Scientist: Which surface of the target does this nanobody cover? The target is a DUF6538 domain-containing protein from Desulfovibrionaceae.

Target sequence: MPRIARSPNHLYLKGTTYYFRHVVPSALRHSLGRSEIRMSLRTGYLAEARPKARILASCVKQVLTCQFTRSSV

Starting nanobody: QVQLQESGGGLVQPGGSLRLSCAASGDIDSIDFMGWYRQAPGHQRELVAVKFSDDSTFYTESVKGRFTISRDNARKMVYLQMNSLKPEDTAVYYCNAVSVDASPSSVTVNNYWGQGTQVTVSS

Co-folded model of the target and the binder:
Amino acid sequence: MPRIARSPNHLYLKGTTYYFRHVVPSALRHSLGRSEIRMSLRTGYLAEARPKARILASCVKQVLTCQFTRSSV
Amino acid sequence: QVQLQESGGGLVQPGGSLRLSCAASGDIDSIDFMGWYRQAPGHQRELVAVKFSDDSTFYTESVKGRFTISRDNARKMVYLQMNSLKPEDTAVYYCNAVSVDASPSSVTVNNYWGQGTQVTVSS
Repeated sequence: MPRIARSPNHLYLKGTTYYFRHVVPSALRHSLGRSEIRMSLRTGYLAEARPKARILASCVKQVLTCQFTRSSV
Repeated sequence: QVQLQESGGGLVQPGGSLRLSCAASGDIDSIDFMGWYRQAPGHQRELVAVKFSDDSTFYTESVKGRFTISRDNARKMVYLQMNSLKPEDTAVYYCNAVSVDASPSSVTVNNYWGQGTQVTVSS
């Protein structure tokens, strides 16, 4: 059966609020010794949280791979 | 809309220090993360430091140990403390803020930039 568990793992519920979670690749963990980034999505509605988490994950990946600056100026 | 205003740039000798400040105004509660970028003549704009809302930080290798990004949430300020400055740190430094607005029908990534502040490290 096909599985997409890796993408849905960017989202979790804490109390009544959805949070974003992003695992930091081991090669990039030198900053704070943290293995993941976690941020509030400031919503309790899954319909808002899911697309936000997906896009935020893309933005964070671009930042951590130093590719974010190439998309604009 | 978010407005960003940098300050604190200038001319400094090698080994010196500067602190850059970034004041954010407008819809600042929507910001997901902030950071500092720099662009030297003839080079691409490159990441210097990023601070995420959980206070985790990321630094490019060439500045690690010398630069510190910090945030004052009460004043809606982001700072870059720059120590042990080198000539290769000479660049225009830009404050950046990113917010992601999502609804069931649309997603918008808002990528805000300040006007930049010049840092020149020269003997």

Colleague: It covers a hydrophobic patch of helix and strand, including target Ile37, Met39, Leu56, Val60 and Val63, bordered by the positively charged Arg34, Arg42 and Lys52. Both chains are numbered sequentially, without an antibody scheme. All structures and binding effects here are computed by a model, not measured.

Scientist: With the starting nanobody as parent, what do Asp32→Arg in CDR1 and Val109→Thr in CDR3 do?

Colleague: Predicted affinity decreases sharply, and no reliable pose emerges. In the parent, Asp32 forms a salt bridge with target Arg42, and Val109 rests on target Cys59. Like charges could now repel, while threonine adds polarity to a nonpolar contact.

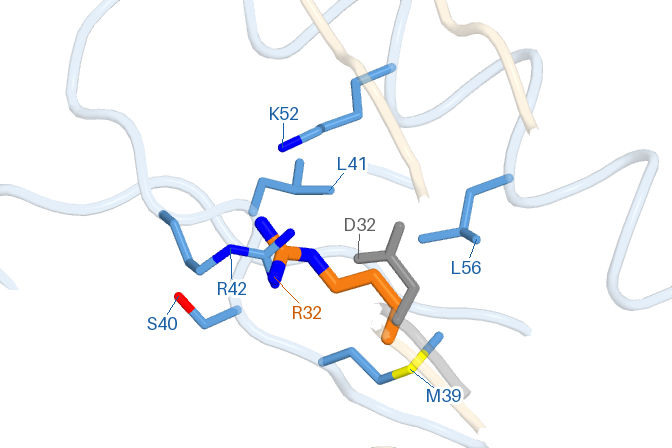
Asp32→Arg overlaid on the parent's pose near target Arg42 and Leu56, with old side chains gray, new ones orange and target residues blue throughout the close-ups. Throughout, dashed lines are the polar contacts of just the one model drawn; the discussion ignores those that don't recur across predictions.

Scientist: And Phe33→Asn in CDR1 with Phe58→Ile in CDR2?

Colleague: That variant ranks far worse. Asn33 only grazes target Cys59 and Val63, where the ring sat against both and Leu56. The pose shifts, and position 58 trades target Leu28 and Leu64 for Ile37. Losing two rings probably leaves the patch poorly covered.

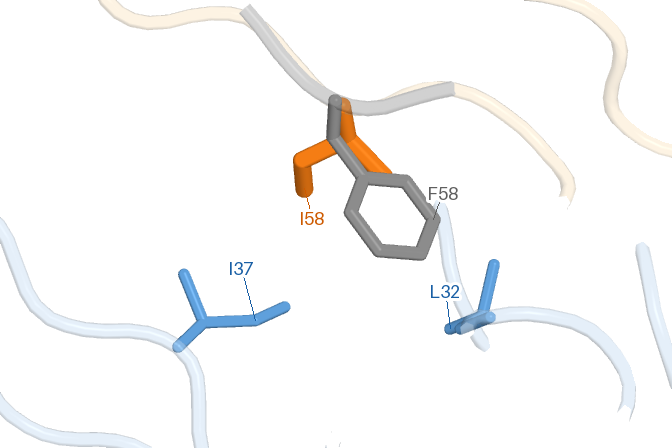
Phe58→Ile in the variant's pose, near target Leu32 and Ile37.

Scientist: What about Ser56→Gly in CDR2 and Ala102→Gly in CDR3?

Colleague: Computed binding goes down steeply. The glycines scarcely reach their target partners, Arg34 and Lys52 respectively, and binder Asp54 loses its salt bridge and hydrogen bond to Arg34. Glycine may also loosen both loops.

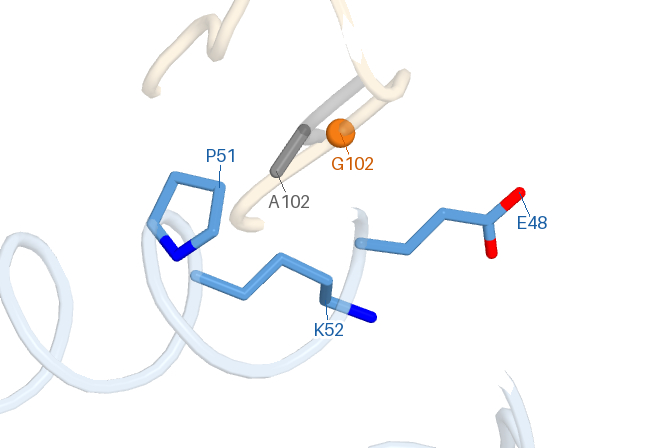
Ala102→Gly beside target Glu48, Pro51 and Lys52.

Scientist: How does Phe52→Trp in CDR2 fare with Ala102→Val?

Colleague: It underperforms badly in silico. Trp52 keeps target Ile37, Met39 and Val60 and adds Val63, while Val102 still meets target Lys52. Binder Ser53 loses Met39, but the contacts hardly explain such a drop.

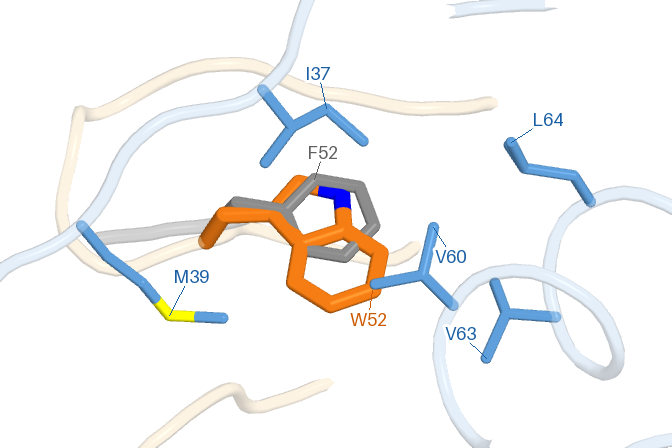
Phe52→Trp among target Ile37, Met39, Val60 and Val63.

Scientist: Suppose Phe52→Arg comes with Val100→Asp in CDR3?

Colleague: Predicted binding is much weaker, with no trustworthy placement. Phe52 normally sits among hydrophobic side chains, and Val100 against target Lys52 and Ile55. Burying charges there is probably costly.

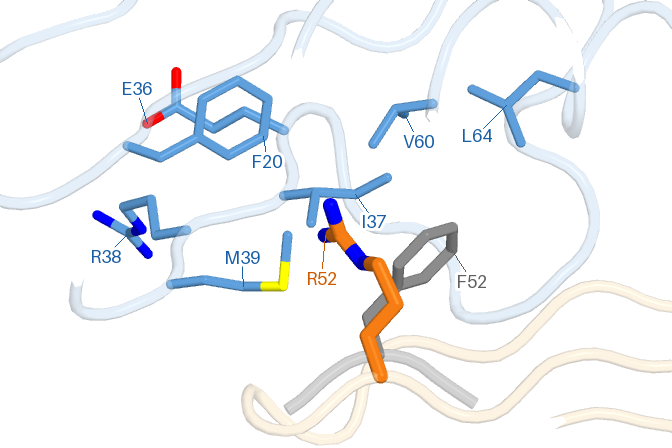
Phe52→Arg overlaid on the parent's pose, near target Ile37, Met39 and Val60.

Scientist: And Asp32→Asn with Asn110→Glu in CDR3?

Colleague: This ranks worse. Asn32 keeps target Leu56 but loses the salt bridge to Arg42. Neither residue at binder position 110 makes a steady contact, so Asp32's missing charge is the likelier cause.

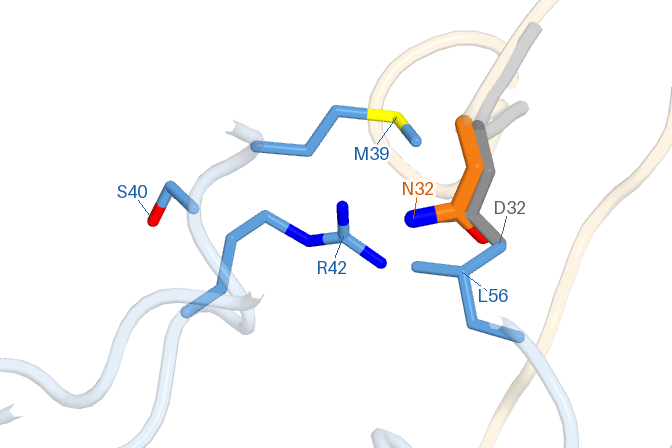
Asp32→Asn near target Arg42 and Leu56.

Scientist: What happens with Ser56→Thr and, in CDR3, Val107→Ala?

Colleague: Predicted affinity increases, and this variant becomes the parent. Serine simply lay against target Arg34, whereas threonine hydrogen-bonds to it and also reaches Leu32 and Ile37. A hydroxyl plus a methyl seems suited to this partly polar edge. Ala107 keeps target Ile55 but gives up Pro51, and its share of the gain is unknown.

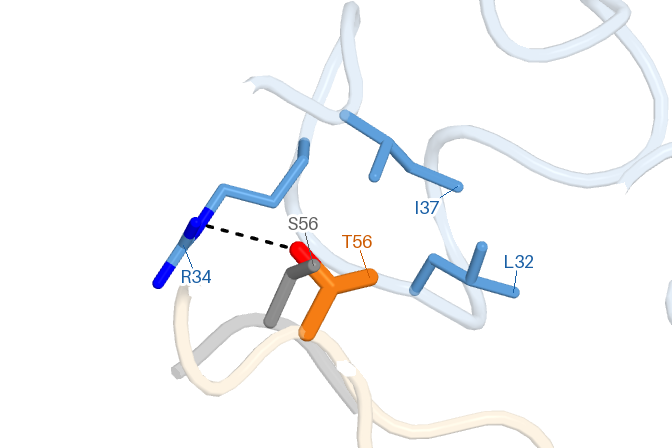
Ser56→Thr beside target Leu32, Arg34 and Ile37.

Scientist: What about Phe58→Thr with Val98→Pro in CDR3?

Colleague: It ranks far below the new parent and has no dependable pose. Threonine is probably too small to replace a ring spanning target Leu28, Val63, Leu64 and Cys66. Proline may distort the backbone where Val98 meets target Phe68.

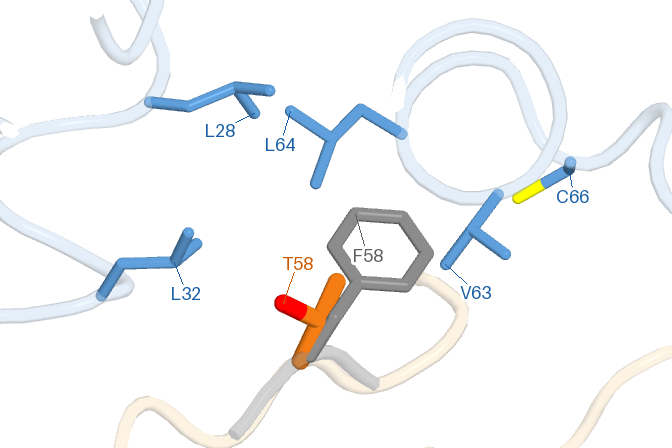
Phe58→Thr overlaid on the parent's pose, near target Leu28, Val63 and Leu64.

Scientist: And Val50→Leu with Asp54→Tyr, both in CDR2?

Colleague: Computed binding drops a long way. Leu50 retains target Val63, but Tyr54 holds nothing steadily. Asp54 had a salt bridge and backbone hydrogen bond with target Arg34, plus a hydrogen bond to Arg38's backbone, so their loss is the main suspect.

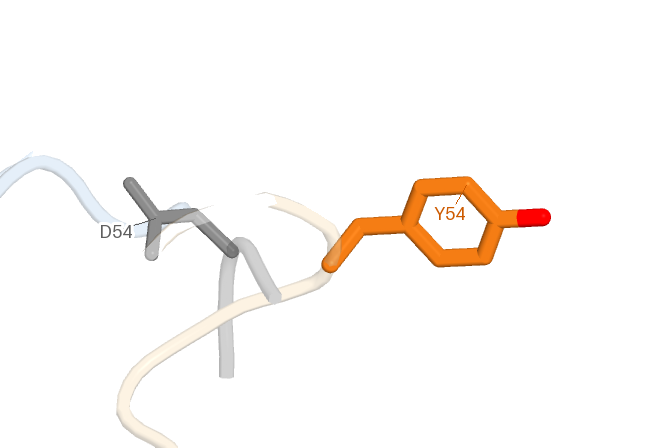
Asp54→Tyr in the variant's pose, with no target residue close enough to draw.

Scientist: How about Asp32→Thr with Val50→Asp?

Colleague: Predicted binding is far weaker, and the pose is unresolved. Threonine lacks the charge that pairs with target Arg42, and Asp50 would bring a charge against the nonpolar target Val63. Either could be responsible.

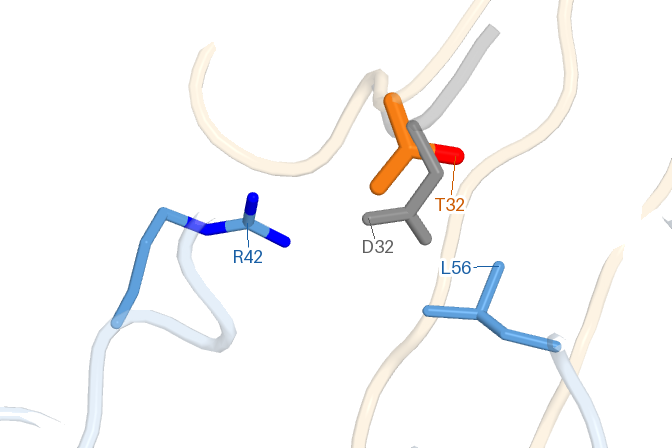
Asp32→Thr overlaid on the parent's pose, near target Arg42 and Leu56.

Scientist: What do Asp54→Glu and Ala107→Ile give?

Colleague: A large decrease in predicted affinity. Ile107 adds target Pro51 to Ile55, but Glu54 has no lasting contact despite keeping the charge. The site by target Arg34 and Arg38 seems to need aspartate's shorter reach.

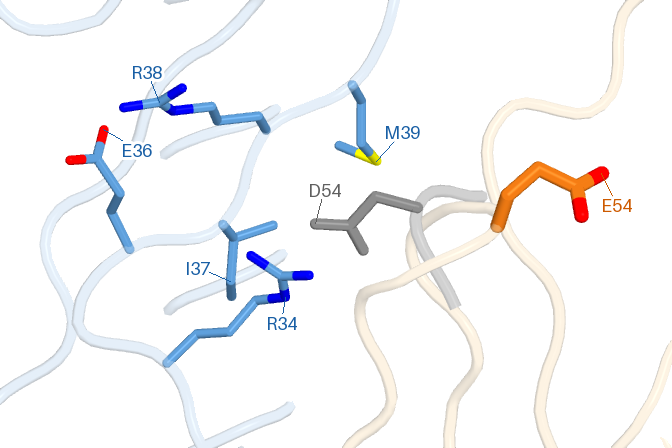
Asp54→Glu near target Arg34, Ile37 and Arg38.

Scientist: And Phe52→Trp together with Asp54→Asn?

Colleague: The pair ranks much worse. Trp52 meets the same target residues as phenylalanine does in this parent, while Asn54 loses hold of target Arg34 and Arg38. Aspartate's shape without its charge appears insufficient, though tryptophan may contribute too.

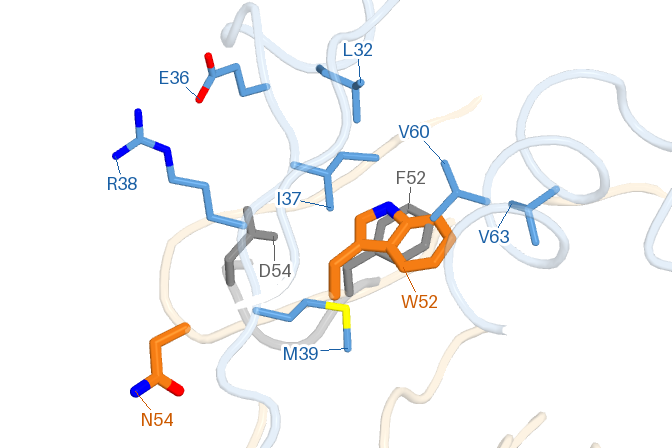
Phe52→Trp and Asp54→Asn near target Ile37, Arg38, Met39 and Val60.

Scientist: What if Asp32→Thr accompanies Phe33→Trp?

Colleague: Computed binding falls heavily. Thr32 loses the salt bridge to target Arg42, and binder Ser30 loses its hydrogen bond there. Trp33 keeps target Cys59 but exchanges Val63 and Phe68 for Met39, Leu56 and Val60, suggesting that the larger ring reseats CDR1.

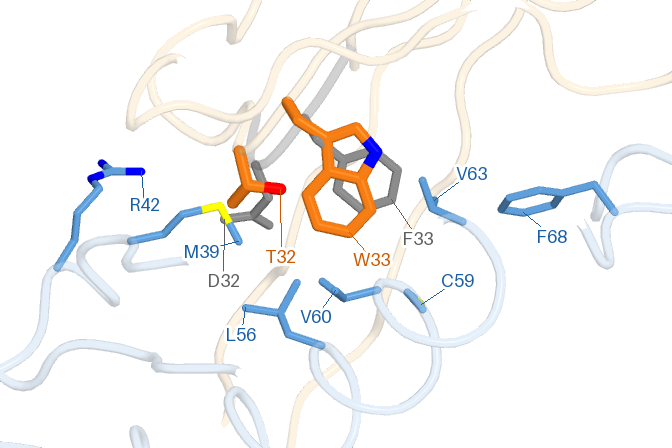
Phe33→Trp and Asp32→Thr near target Met39, Arg42, Leu56 and Cys59.

Scientist: And Phe52→Leu with Ser53→Trp in CDR2?

Colleague: This variant underperforms by a wide margin in silico. Leu52 just brushes target Ile37 and loses Met39, Val60 and Val63, so it probably underfills the site. Trp53, for all its bulk, meets only target Met39, as serine did.

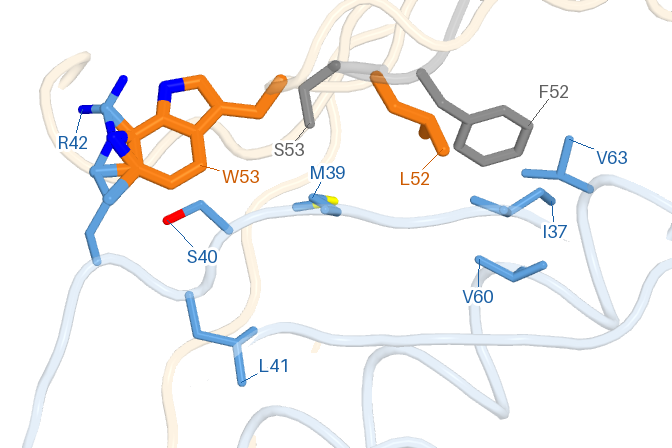
Phe52→Leu and Ser53→Trp near target Ile37, Met39 and Val60.

Scientist: How do Thr56→Ile and Ala102→Gly compare with the parent?

Colleague: They rank far worse. Ile56 still lies against target Arg34 and Ile37 and adds Arg38, but loses Leu32 and has no hydroxyl for the hydrogen bond. Gly102 largely lets go of target Pro51 and Lys52. Both losses plausibly matter.

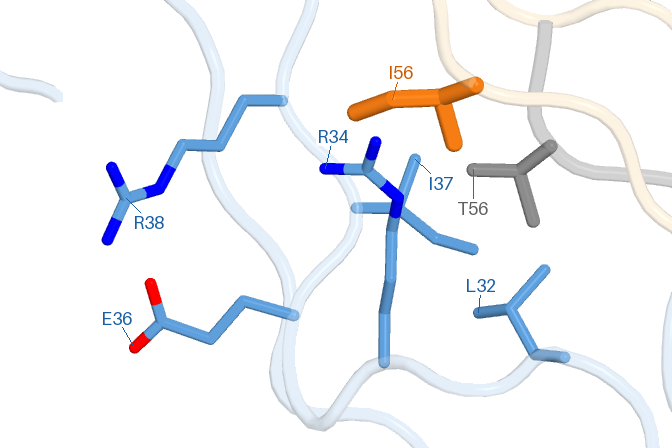
Thr56→Ile beside target Leu32, Arg34, Ile37 and Arg38.

Scientist: What about Phe58→Tyr with Val100→Leu?

Colleague: Predicted affinity decreases greatly. Tyr58 keeps target Val63 and gains Leu32 but loses Leu28, Leu64 and Cys66, perhaps because its hydroxyl fits poorly there. Leu100 keeps target Ile55 and Leu56 but loses Lys52.

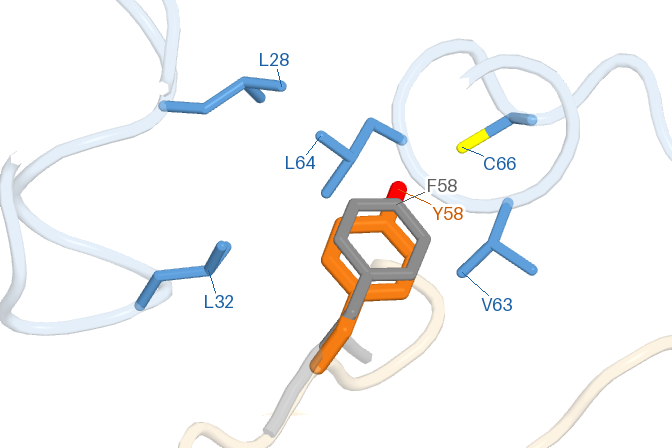
Phe58→Tyr near target Leu28, Leu32, Val63 and Leu64.

Scientist: And Asp32→Leu with Thr56→Gln?

Colleague: Predicted binding is much weaker. Leucine preserves the contact with target Leu56 but cannot form the Arg42 salt bridge. Gln56 hydrogen-bonds to target Arg38's backbone instead of Arg34 and loses Leu32, so it may be too long.

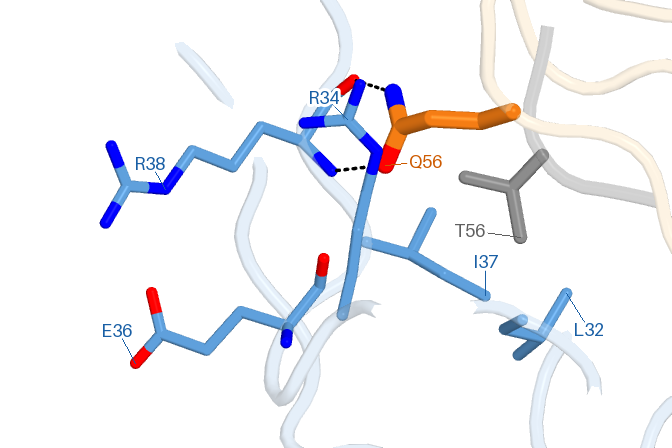
Thr56→Gln near target Leu32, Arg34 and Arg38.

Scientist: What comes of Ser30→Thr in CDR1 and Thr57→Phe in CDR2?

Colleague: Computed binding goes down substantially. Thr30 loses the backbone hydrogen bond to target Arg42, and Phe57, like threonine, only skims target Leu32. Binder Asp55 gains a salt bridge to target Arg34, but binder Phe33 and Phe52 lose target Phe68 and Val63 respectively, hinting at a poorer overall fit.

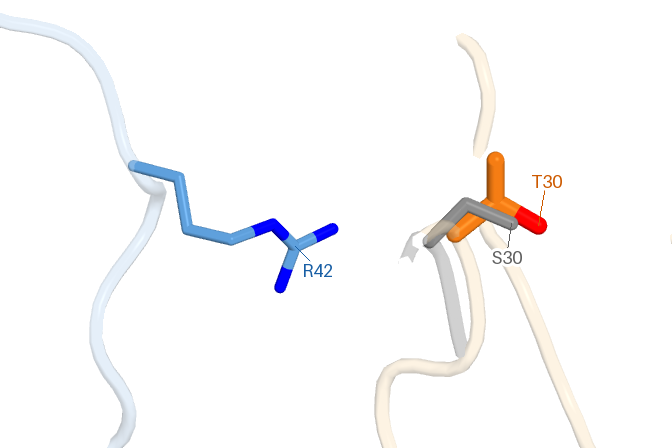
Ser30→Thr beside target Arg42.

Scientist: And Asp101→Glu with Val109→Leu, both in CDR3?

Colleague: This outperforms the parent in silico, and both substitutions are kept. Leu109 holds target Cys59 and also reaches Ile55, plausibly covering the helix better. Nearby, binder Ala102 gains target Glu48, Ala107 moves from target Ile55 to Lys52, and Pro104 leaves target Ala47. Position 101 makes no steady contact either way, though it could influence the loop's shape.

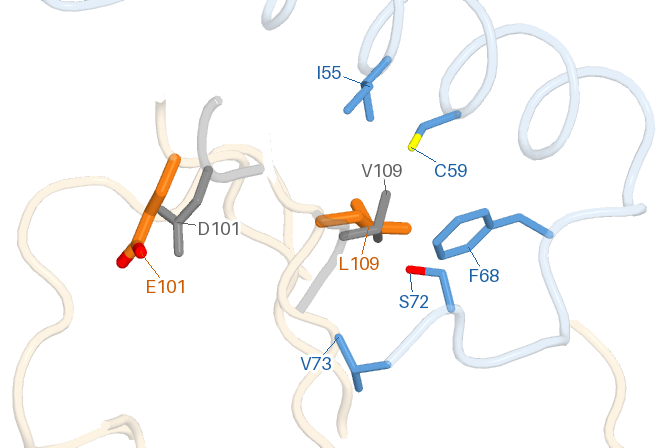
Val109→Leu and Asp101→Glu, with target Ile55, Cys59 and Phe68.

Scientist: Which design is best overall?

Colleague: That one, carrying Ser56→Thr, Asp101→Glu, Val107→Ala and Val109→Leu. It ranks far better than the start, with a confidently predicted interface.

Final nanobody: QVQLQESGGGLVQPGGSLRLSCAASGDIDSIDFMGWYRQAPGHQRELVAVKFSDDTTFYTESVKGRFTISRDNARKMVYLQMNSLKPEDTAVYYCNAVSVEASPSSATLNNYWGQGTQVTVSS

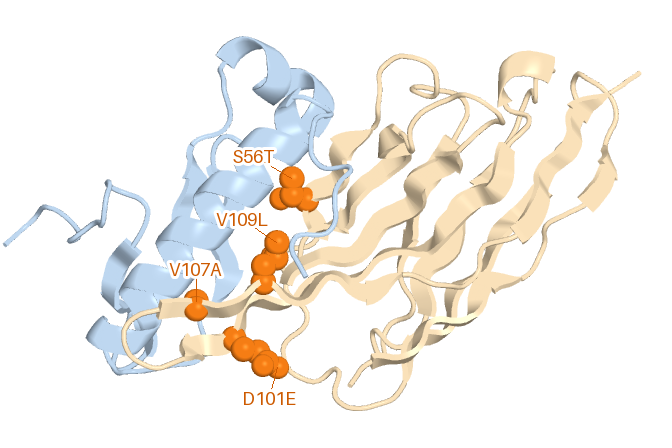
The final complex, with the target pale blue, the binder pale orange and the side chains that differ from the start as orange spheres.

Scientist: So what does this target want from a binder?

Colleague: The substitutions came in pairs, so single-position preferences are inferences. The predictions favor phenylalanines at binder positions 33, 52 and 58 over the hydrophobic patch around target Val63, supported by valines at 50, 98 and 100. At the edges they favor two aspartates, Asp32 facing target Arg42 and Asp54 facing target Arg34. Binder Ser30 and Thr56 add hydrogen bonds to those arginines, while Leu109 and alanines at 102 and 107 suit the helix carrying target Lys52 and Ile55.

They argue against charges on the hydrophobic patch, glycine at binder positions 56 or 102, and replacing either aspartate or any of the three rings, even with a close chemical relative.